# Shaping a minibinder for a hemerythrin-like protein

The target was a hemerythrin-like domain-containing protein from the fungal family Dacrymycetaceae.

Target sequence: MNMSDSRWARVSDKLATFHGFLAAQLDATYDLADGTFQRRGMSLQTFISEVADFKRQLETHINTEARHIYPMLAQRMPAFTPGQRLSGAHGVVRRGVDGIESIIAKTTANPASYNGGELRQCIDSFRSTLYALFADELRELHPANMQRYWSLNEVIALPV

Starting binder, 64 residues in three helices: MTEKQKIYADYFLFLIRISKGDAKAILAEVEFAARQIKRVTSPDQLDFYQLMYEYYLEAYEKLQ

Folding the sequences together gives this model.
């Protein structure tokens, strides 16, 4: 039996954990957006606070990847360099984050303007790209691929 | 601490490190985590935000 040392998956396990956390928040936000939040006894103000929380977490994750994680990995792994498909996907997601922020601001200034279809359309503009990005990142960070670029000691020492 | 909790803690330490001592930003994360602790109902989300609160608060206090 061929057993891989689990520490080769250190980086991918961390990202997969946050991918799951973000996906759950996105799915819940999307499901609630059409007025379901009201049927659950949630005020619009409470719902918009939860949308803001999701937007903030997604924004932090994407920015941390672009500014810190990708440059570190790109020292050896071409897939994480600027101009590649992973970086292009960040652009799509970031435009989606900006769209959510605009909806939050508009709804906060005028609650009567809330439009669940608008929020869902904004999420739809980046949702498939985000989930493809999550999958693509884990594929690039798979233990078998990490072994092509790093020693085990280097993977353990990566500051992520 | 569970393996998932260790992953969360290490990530908060990483985020704190790259904040480079910006006390205002760090305090904002403390306040954010405190609000989430009051609202979240799942054990996993509670673990996440309790660890966020703990690590960011300690970092803020060290800057004072």
């Amino acid at each position: 039996m061929n057993m891989s040392d689990s520490r080769w998956a250190r980086v991918s396990d961390k990202l997969a954990t946050f991918h799951g956390f973000l996906a759950a928040q996105l799915d819940a936000t999307y499901d609630l957006a059409d007025g379901t939040f009201q049927r659950r006894g949630m005020s619009l103000q409470t719902f918009i606070s939860e949308v803001a929380d999701f937007k903030r977490q997604l924004e932090t994750h994407i920015n941390t990847e672009a500014r810190h994680i990708y440059p570190m990995l790109a020292q050896r792994m071409p897939a994480f360099t600027p101009g590649q498909r992973l970086s292009g996907a960040h652009g799509v997601v970031r435009r989606g984050v900006d769209g959510i922020e605009s909806i939050i601001a508009k709804t906060t200034a005028n609650p009567a303007s809330y439009n669940g279809g608008e929020l869902r359309q904004c999420i739809d503009s980046f949702r498939s790209t985000l989930y493809a990005l999550f999958a693509d990142e884990l594929r690039e960070l798979h233990p078998a691929n990490m072994q092509r670029y790093w020693s085990l000691n280097e993977v353990i020492a990566l500051p992520v | 601490m569970t393996e998932k909790q260790k992953i969360y803690a290490d990530y908060f330490l990483f985020l704190i490190r790259i904040s480079k001592g910006d006390a205002k930003a760090i305090l904002a994360e403390v306040e954010f985590a405190a609000r989430q602790i009051k609202r979240v109902t799942s054990p996993d989300q509670l673990d996440f935000y309790q660890l966020m609160y703990e690590y960011y608060l300690e970092a803020y206090e060290k800057l004072q």

The site was mostly helical. It included the target's aromatic F18 and F21, a polar stretch containing E50, D53, R56 and Q57, and a patch formed by T64, H68, I69 and the loop residues P159 and V160.

All structures and binding outcomes here came from computation rather than experiment. Each mutant carried substitutions in the binder and was compared with its parent, the best design up to that point.

## 1. F14→L/E29→G/F48→M

Together, F14→L/E29→G/F48→M were predicted to weaken binding. In the parent, F14 on helix 1 lay against target T64, I69, P159 and V160, E29 on helix 2 formed a salt bridge with target R56, and F48 on helix 3 met target F18, F21 and Q57. The mutant could not be placed reliably. Losing either ring or the charge might have mattered, as might glycine's tendency to loosen helices.

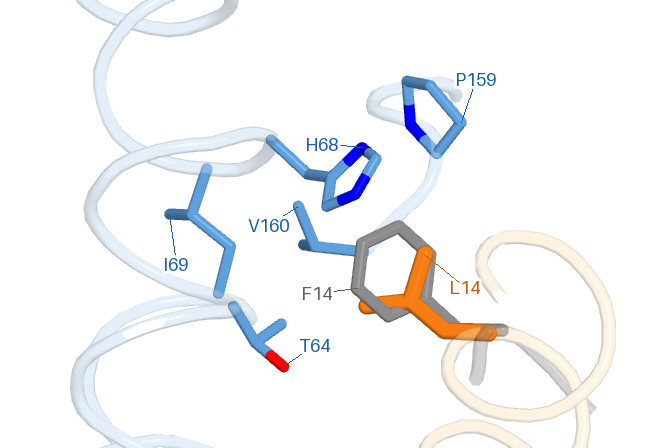
F14→L overlaid on the parent's pose, with the old side chain gray, the new one orange and target T64, H68, I69, P159 and V160 blue. Each close-up shows one of several predicted models, with close polar atoms joined by dashes; some don't hold up in repeat predictions, and the text doesn't count them.

## 2. I7→R/A28→I/R35→E

Binding was also predicted to weaken with I7→R/A28→I/R35→E. On helix 1, I7 had rested against target K14, T17 and F18. On helix 2, A28 had no stable partner, and R35 sat near the like-charged target R56. Glutamate might have relieved that repulsion while R7 introduced another near target K14, but without a dependable pose the cause remained open.

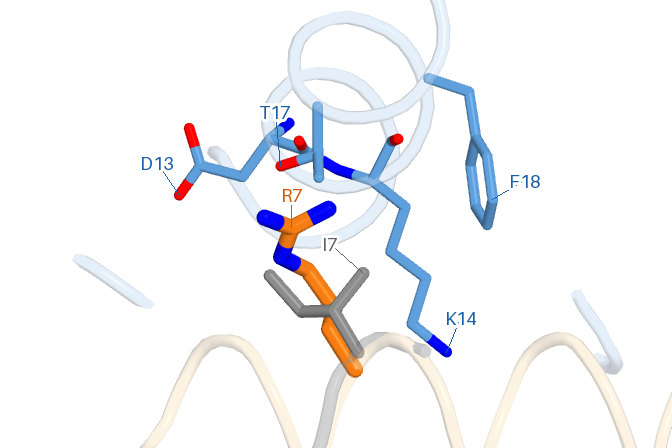
I7→R overlaid on the parent's pose, beside target D13, K14, T17 and F18.

## 3. S19→R

The single substitution S19→R was predicted to strengthen binding greatly, and this mutant became the parent. Serine on helix 1 had made no lasting contact, and arginine only grazed target T60. Elsewhere, binder Y11 gained contacts with target K14 and V160, and binder F12 replaced Y8 against target F18. Binder D10 lost its salt bridge to target K14, and binder F32 left target R56. The benefit may have come from this repacking more than from the arginine's own contact.

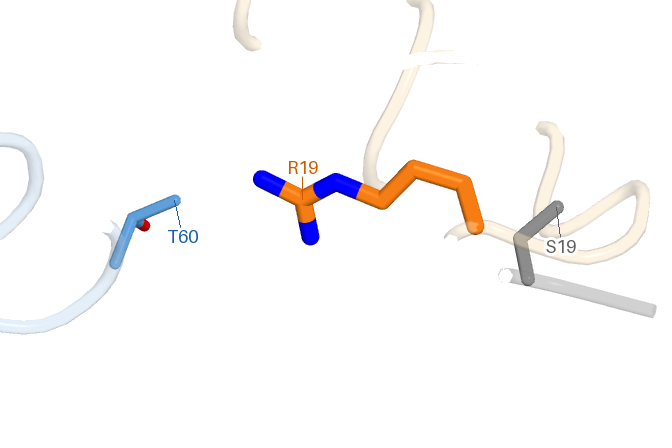
S19→R beside target T60.

## 4. E29→Y

E29→Y was predicted to weaken binding sharply. The glutamate had formed a salt bridge with target R56 and a hydrogen bond with target Q57, whereas tyrosine hydrogen-bonded to target T60. A bulky, neutral ring apparently suited this polar stretch less well than a carboxylate did.

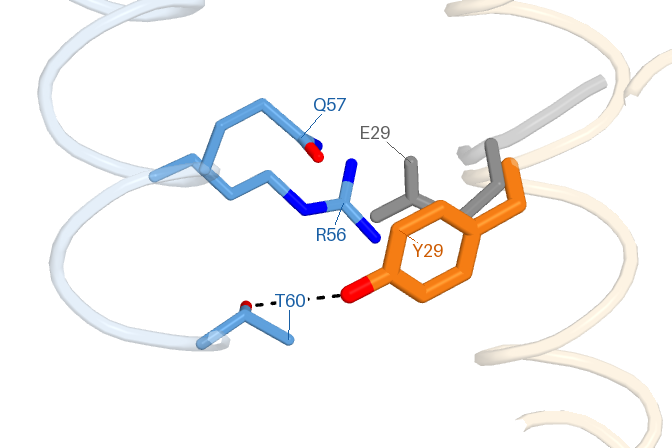
E29→Y with target R56, Q57 and T60.

## 5. R19→F

Predicted binding weakened greatly with R19→F, and no reliable pose emerged. The loss of arginine's light touch on target T60 hardly explained so large an effect. Since arginine outperformed both serine and phenylalanine, its charge or flexible reach may have mattered more than bulk.

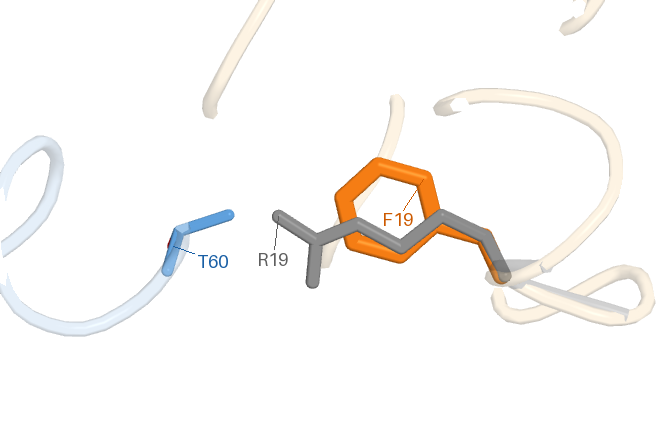
R19→F overlaid on the parent's pose, near target T60.

## 6. F14→L/D44→V/F48→R

The combination F14→L/D44→V/F48→R was predicted to weaken binding severely. F14 had contacted target T64, I69 and V160. On helix 3, D44 had brushed target F21, and F48 had nestled against target F18 and F21. Arginine was plausibly a poor fit for that aromatic patch, but the mutant's placement was uncertain and the substitutions could not be judged separately.

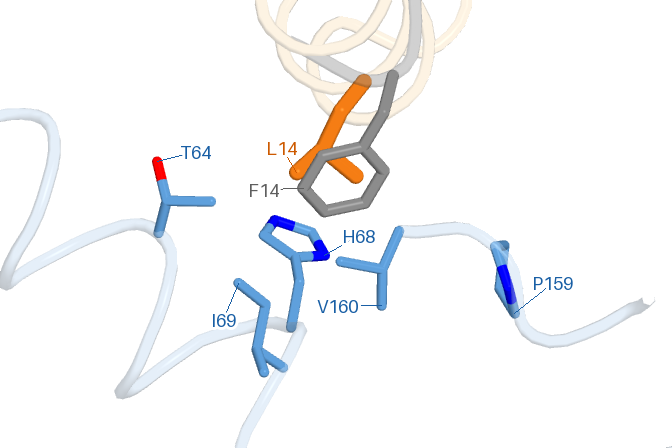
F14→L with target T64, H68, I69, P159 and V160.

## 7. F14→L/R17→M/F32→S

With F14→L/R17→M/F32→S, binding was predicted to weaken. L14 only skimmed target T64 and P159, and M17 lost the arginine's faint contact with target P159. On helix 2, F32 had covered target Q25, D53 and Q57, while serine just reached target R56. Helix 1 also repacked: I7 and Y8 gained target F18, F12 lost it, and Y11 left target K14 and V160. The smaller side chains probably filled the interface less completely.

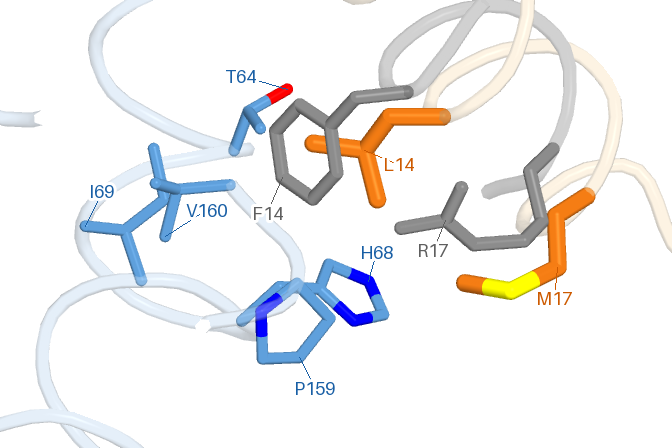
F14→L/R17→M with target T64, H68, I69, P159 and V160.

## 8. A28→S

A28→S was predicted to weaken binding greatly. This helix 2 alanine had made only marginal contact with target R56, and the mutant had no trustworthy pose, so the contacts offered little explanation. Serine's greater polarity or lower helix propensity may have disturbed the binder itself.

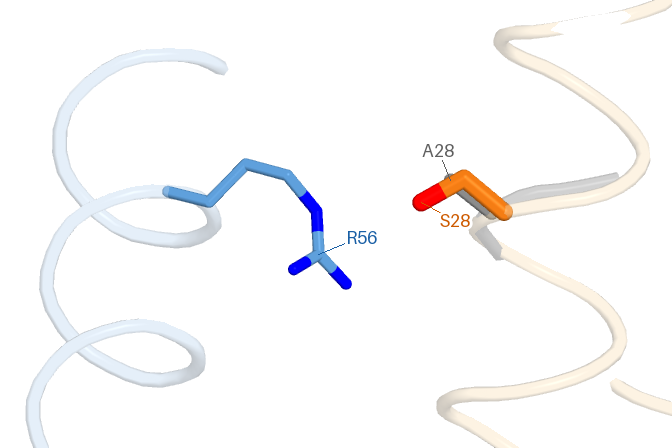
A28→S overlaid on the parent's pose, near target R56.

## 9. F12→Q

On helix 1, F12→Q was predicted to weaken binding substantially. Phenylalanine had leaned on target F18, but glutamine found no steady partner, and the binder adopted a different pose. This suggested that nonpolar contact between the rings helped set the binder's orientation.

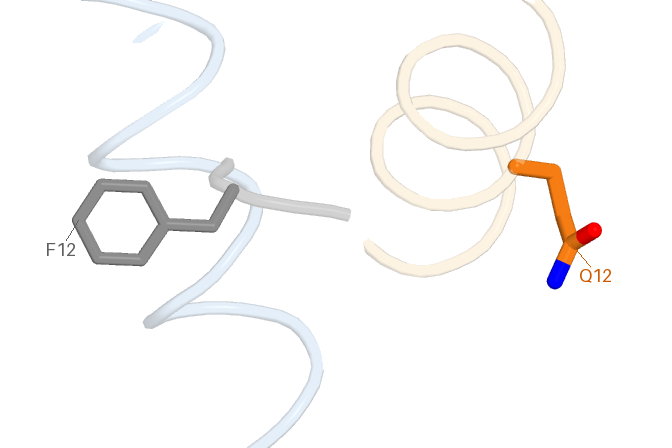
F12→Q with the parent overlaid on the new pose and no target residue close enough to draw.

## 10. Y8→R/R17→Y/Q45→L

Y8→R/R17→Y/Q45→L was predicted to strengthen binding, and all three substitutions passed into the new parent. R8 kept tyrosine's contact with target T17 but lost target F21. Y17 gave up a glancing contact with target P159, and position 45 on helix 3 moved from target F21 to A24. Binder Y11, F32 and R39 gained packing against target I69, F21 and E50, respectively. That added packing may have helped, though no single substitution could be credited.

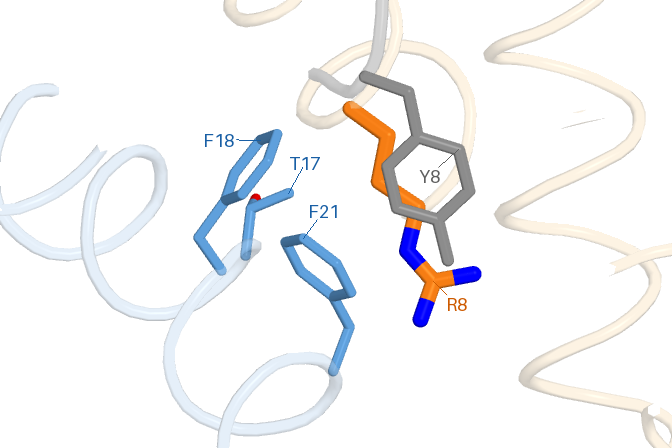
Y8→R with target T17, F18 and F21.

## 11. Y17→R

The reversion Y17→R was predicted to leave binding essentially unchanged, so the parent stayed. Unlike tyrosine, arginine brushed target P159 and V160, while binder F32 and L45 lost target Q25 and A24, respectively. Position 17 seemed peripheral enough to accept either side chain.

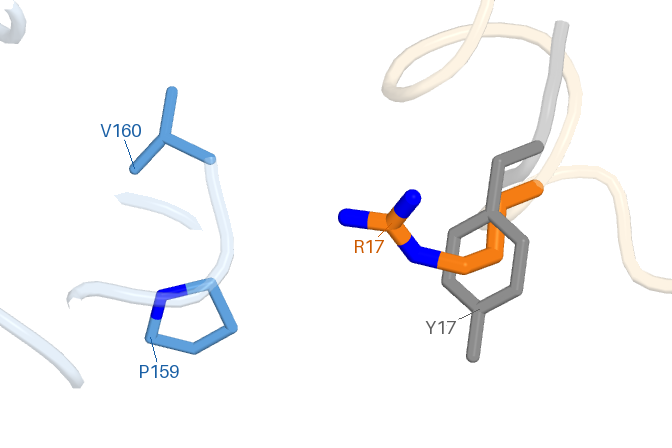
Y17→R beside target P159 and V160.

## 12. S42→D

In a binder loop, S42→D was predicted to weaken binding markedly. Neither serine nor aspartate contacted the target consistently. Binder L45 lost its contact with target A24, but the previous mutant had lost it without penalty, so the contacts left this result unexplained.

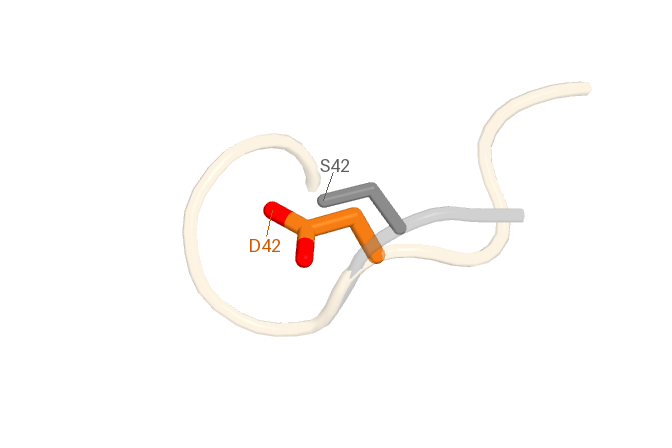
S42→D, with no target residue close enough to draw.

## 13. I18→H/F32→N/R39→M

Binding was predicted to weaken greatly with I18→H/F32→N/R39→M. I18 on helix 1 had lain against target T64 and H68. On helix 2, F32 had spanned target F21, Q25, D53 and Q57, and R39 had formed a salt bridge with target E50. The mutant lacked a reliable pose, perhaps because hydrophobic surface and a charge pair were removed together.

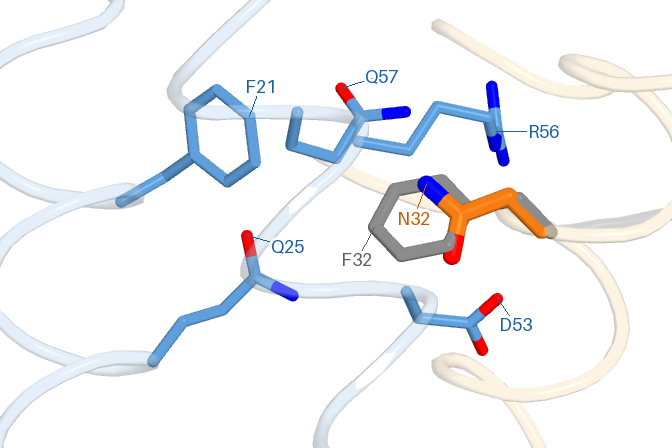
F32→N overlaid on the parent's pose, with target F21, Q25, D53, R56 and Q57.

## 14. Y17→R/S42→D/L45→Q

The set Y17→R/S42→D/L45→Q was predicted to strengthen binding and was carried forward. R17 lightly touched target P159 and V160, D42 still had no stable contact, and position 45 returned from target A24 to F21. Binder R8 also gained target F21, while binder F32 lost it and binder R39 parted from target E50.

Alone, Y17→R had been neutral and S42→D strongly unfavorable. The effect of D42 therefore seemed to depend on context, possibly on nearby Q45, although L45→Q was never tested by itself.

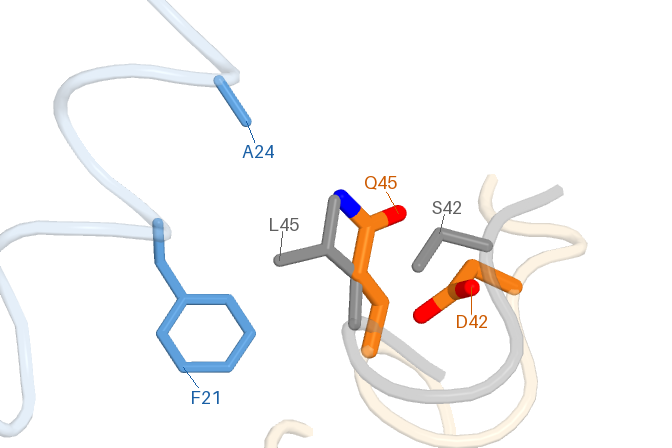
L45→Q/S42→D with target F21 and A24.

## 15. I7→N/Y11→Q/F32→H

I7→N/Y11→Q/F32→H was predicted to weaken binding severely. I7 had contacted target D13 and K14, Y11 had bridged target K14, T17, F18 and V160, and F32 had rested on target D53 and Q57. Smaller, more polar replacements probably could not supply the same packing, though the mutant's pose was too uncertain to show this.

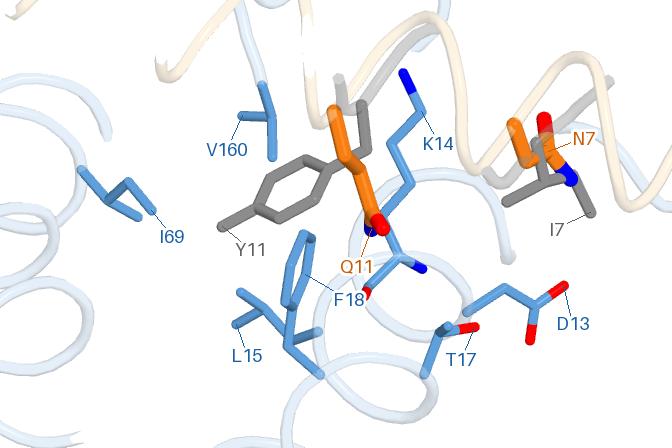
I7→N/Y11→Q with target residues including D13, K14, T17, F18 and V160.

## 16. Y11→F/F32→S/R35→K

With Y11→F/F32→S/R35→K, predicted binding weakened greatly. Of tyrosine's partners, F11 kept only target F18. S32 traded the ring's packing for a hydrogen bond to target R56, and K35 lost arginine's salt bridge to target D53. The pose shifted, and binder R8, E29 and F48 lost target F21, Q57 and T17, respectively. Even the conservative substitutions lost contacts, though the accompanying F32→S could have been responsible.

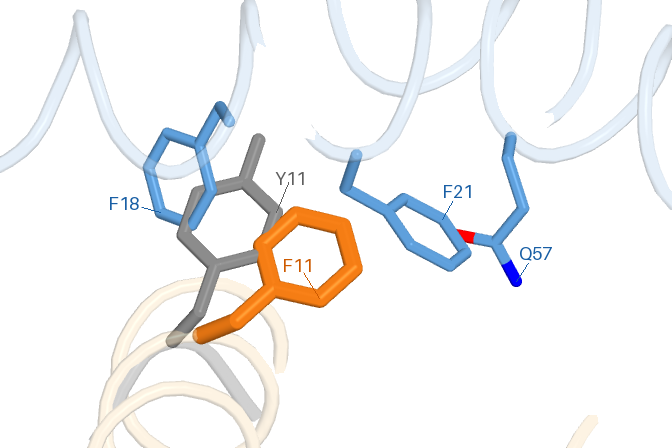
Y11→F with the parent overlaid on the new pose, near target F18, F21 and Q57.

## 17. F32→R

On its own, F32→R was predicted to weaken binding sharply. The ring had lain across target D53 and Q57. Arginine formed a salt bridge with target D53 but also pressed against the positively charged target R56. Binder D10 regained its salt bridge to target K14, yet binder R8 lost target F21 and binder Y11 lost target T17 and V160. The new charge pairs apparently could not offset the repulsion and lost packing.

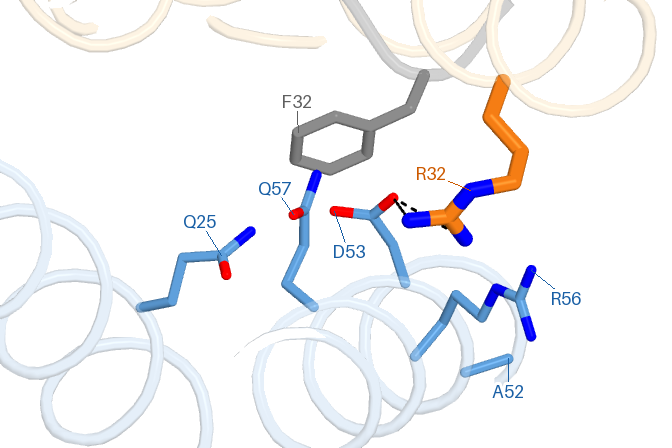
F32→R with target Q25, A52, D53, R56 and Q57.

## 18. R8→S/R19→L/R35→E

R8→S/R19→L/R35→E was predicted to weaken binding greatly. R8 had contacted target T17 and F21, R19 had grazed target T60, and R35 had paired with target D53 despite lying near target R56. The binder took a different pose in which none of the replacements held a contact. Glutamate may have been repelled by target D53, but losing R8 or R19 could also have contributed.

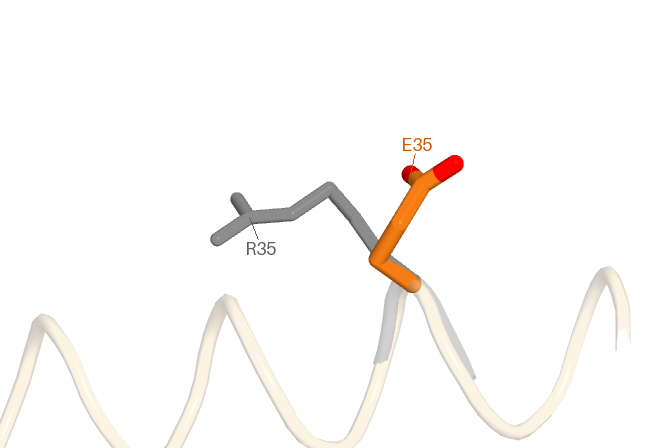
R35→E with the parent overlaid on the new pose and no target residue close enough to draw.

## What the target favored

The best design was mutant 14, predicted to bind far more strongly than the starting binder, with a confidently modelled interface. After the reversions, its net substitutions were Y8→R/S19→R/S42→D.

Final sequence: MTEKQKIRADYFLFLIRIRKGDAKAILAEVEFAARQIKRVTDPDQLDFYQLMYEYYLEAYEKLQ

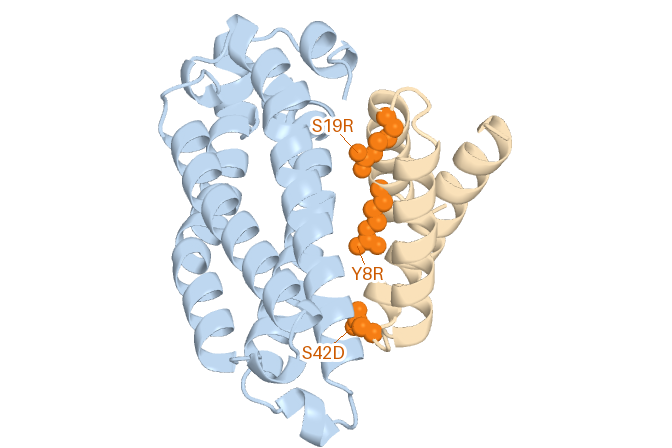
The final complex, with the target pale blue, the binder pale orange and side chains that differ from the start as orange spheres.

The predictions favored an aromatic center, with binder Y11, F12 and F48 joined by L15 around target F18. Binder R8, Q45, F48 and Y49 met target F21, and Y49 also hydrogen-bonded to target Q25. Large hydrophobic side chains extended the interface: I7 against target D13 and K14, F14 against target I69, P159 and V160, and I18 against target T64 and H68. Of these binder positions, only F12 was tested alone, and L15 and Y49 were never varied.

Along the polar stretch, the predictions favored binder F32 over target D53 and Q57, binder E29 hydrogen-bonded to target Q57 and, less certainly, binder R35 paired with target D53. They also preferred arginine at binder position 19 and alanine at 28 despite little direct contact, while D42 was acceptable only in combination. The changes to avoid, by these predictions, were trading interface rings for small, polar or charged side chains, placing more positive charge against target R56, and giving up broad packing for an isolated hydrogen bond or salt bridge.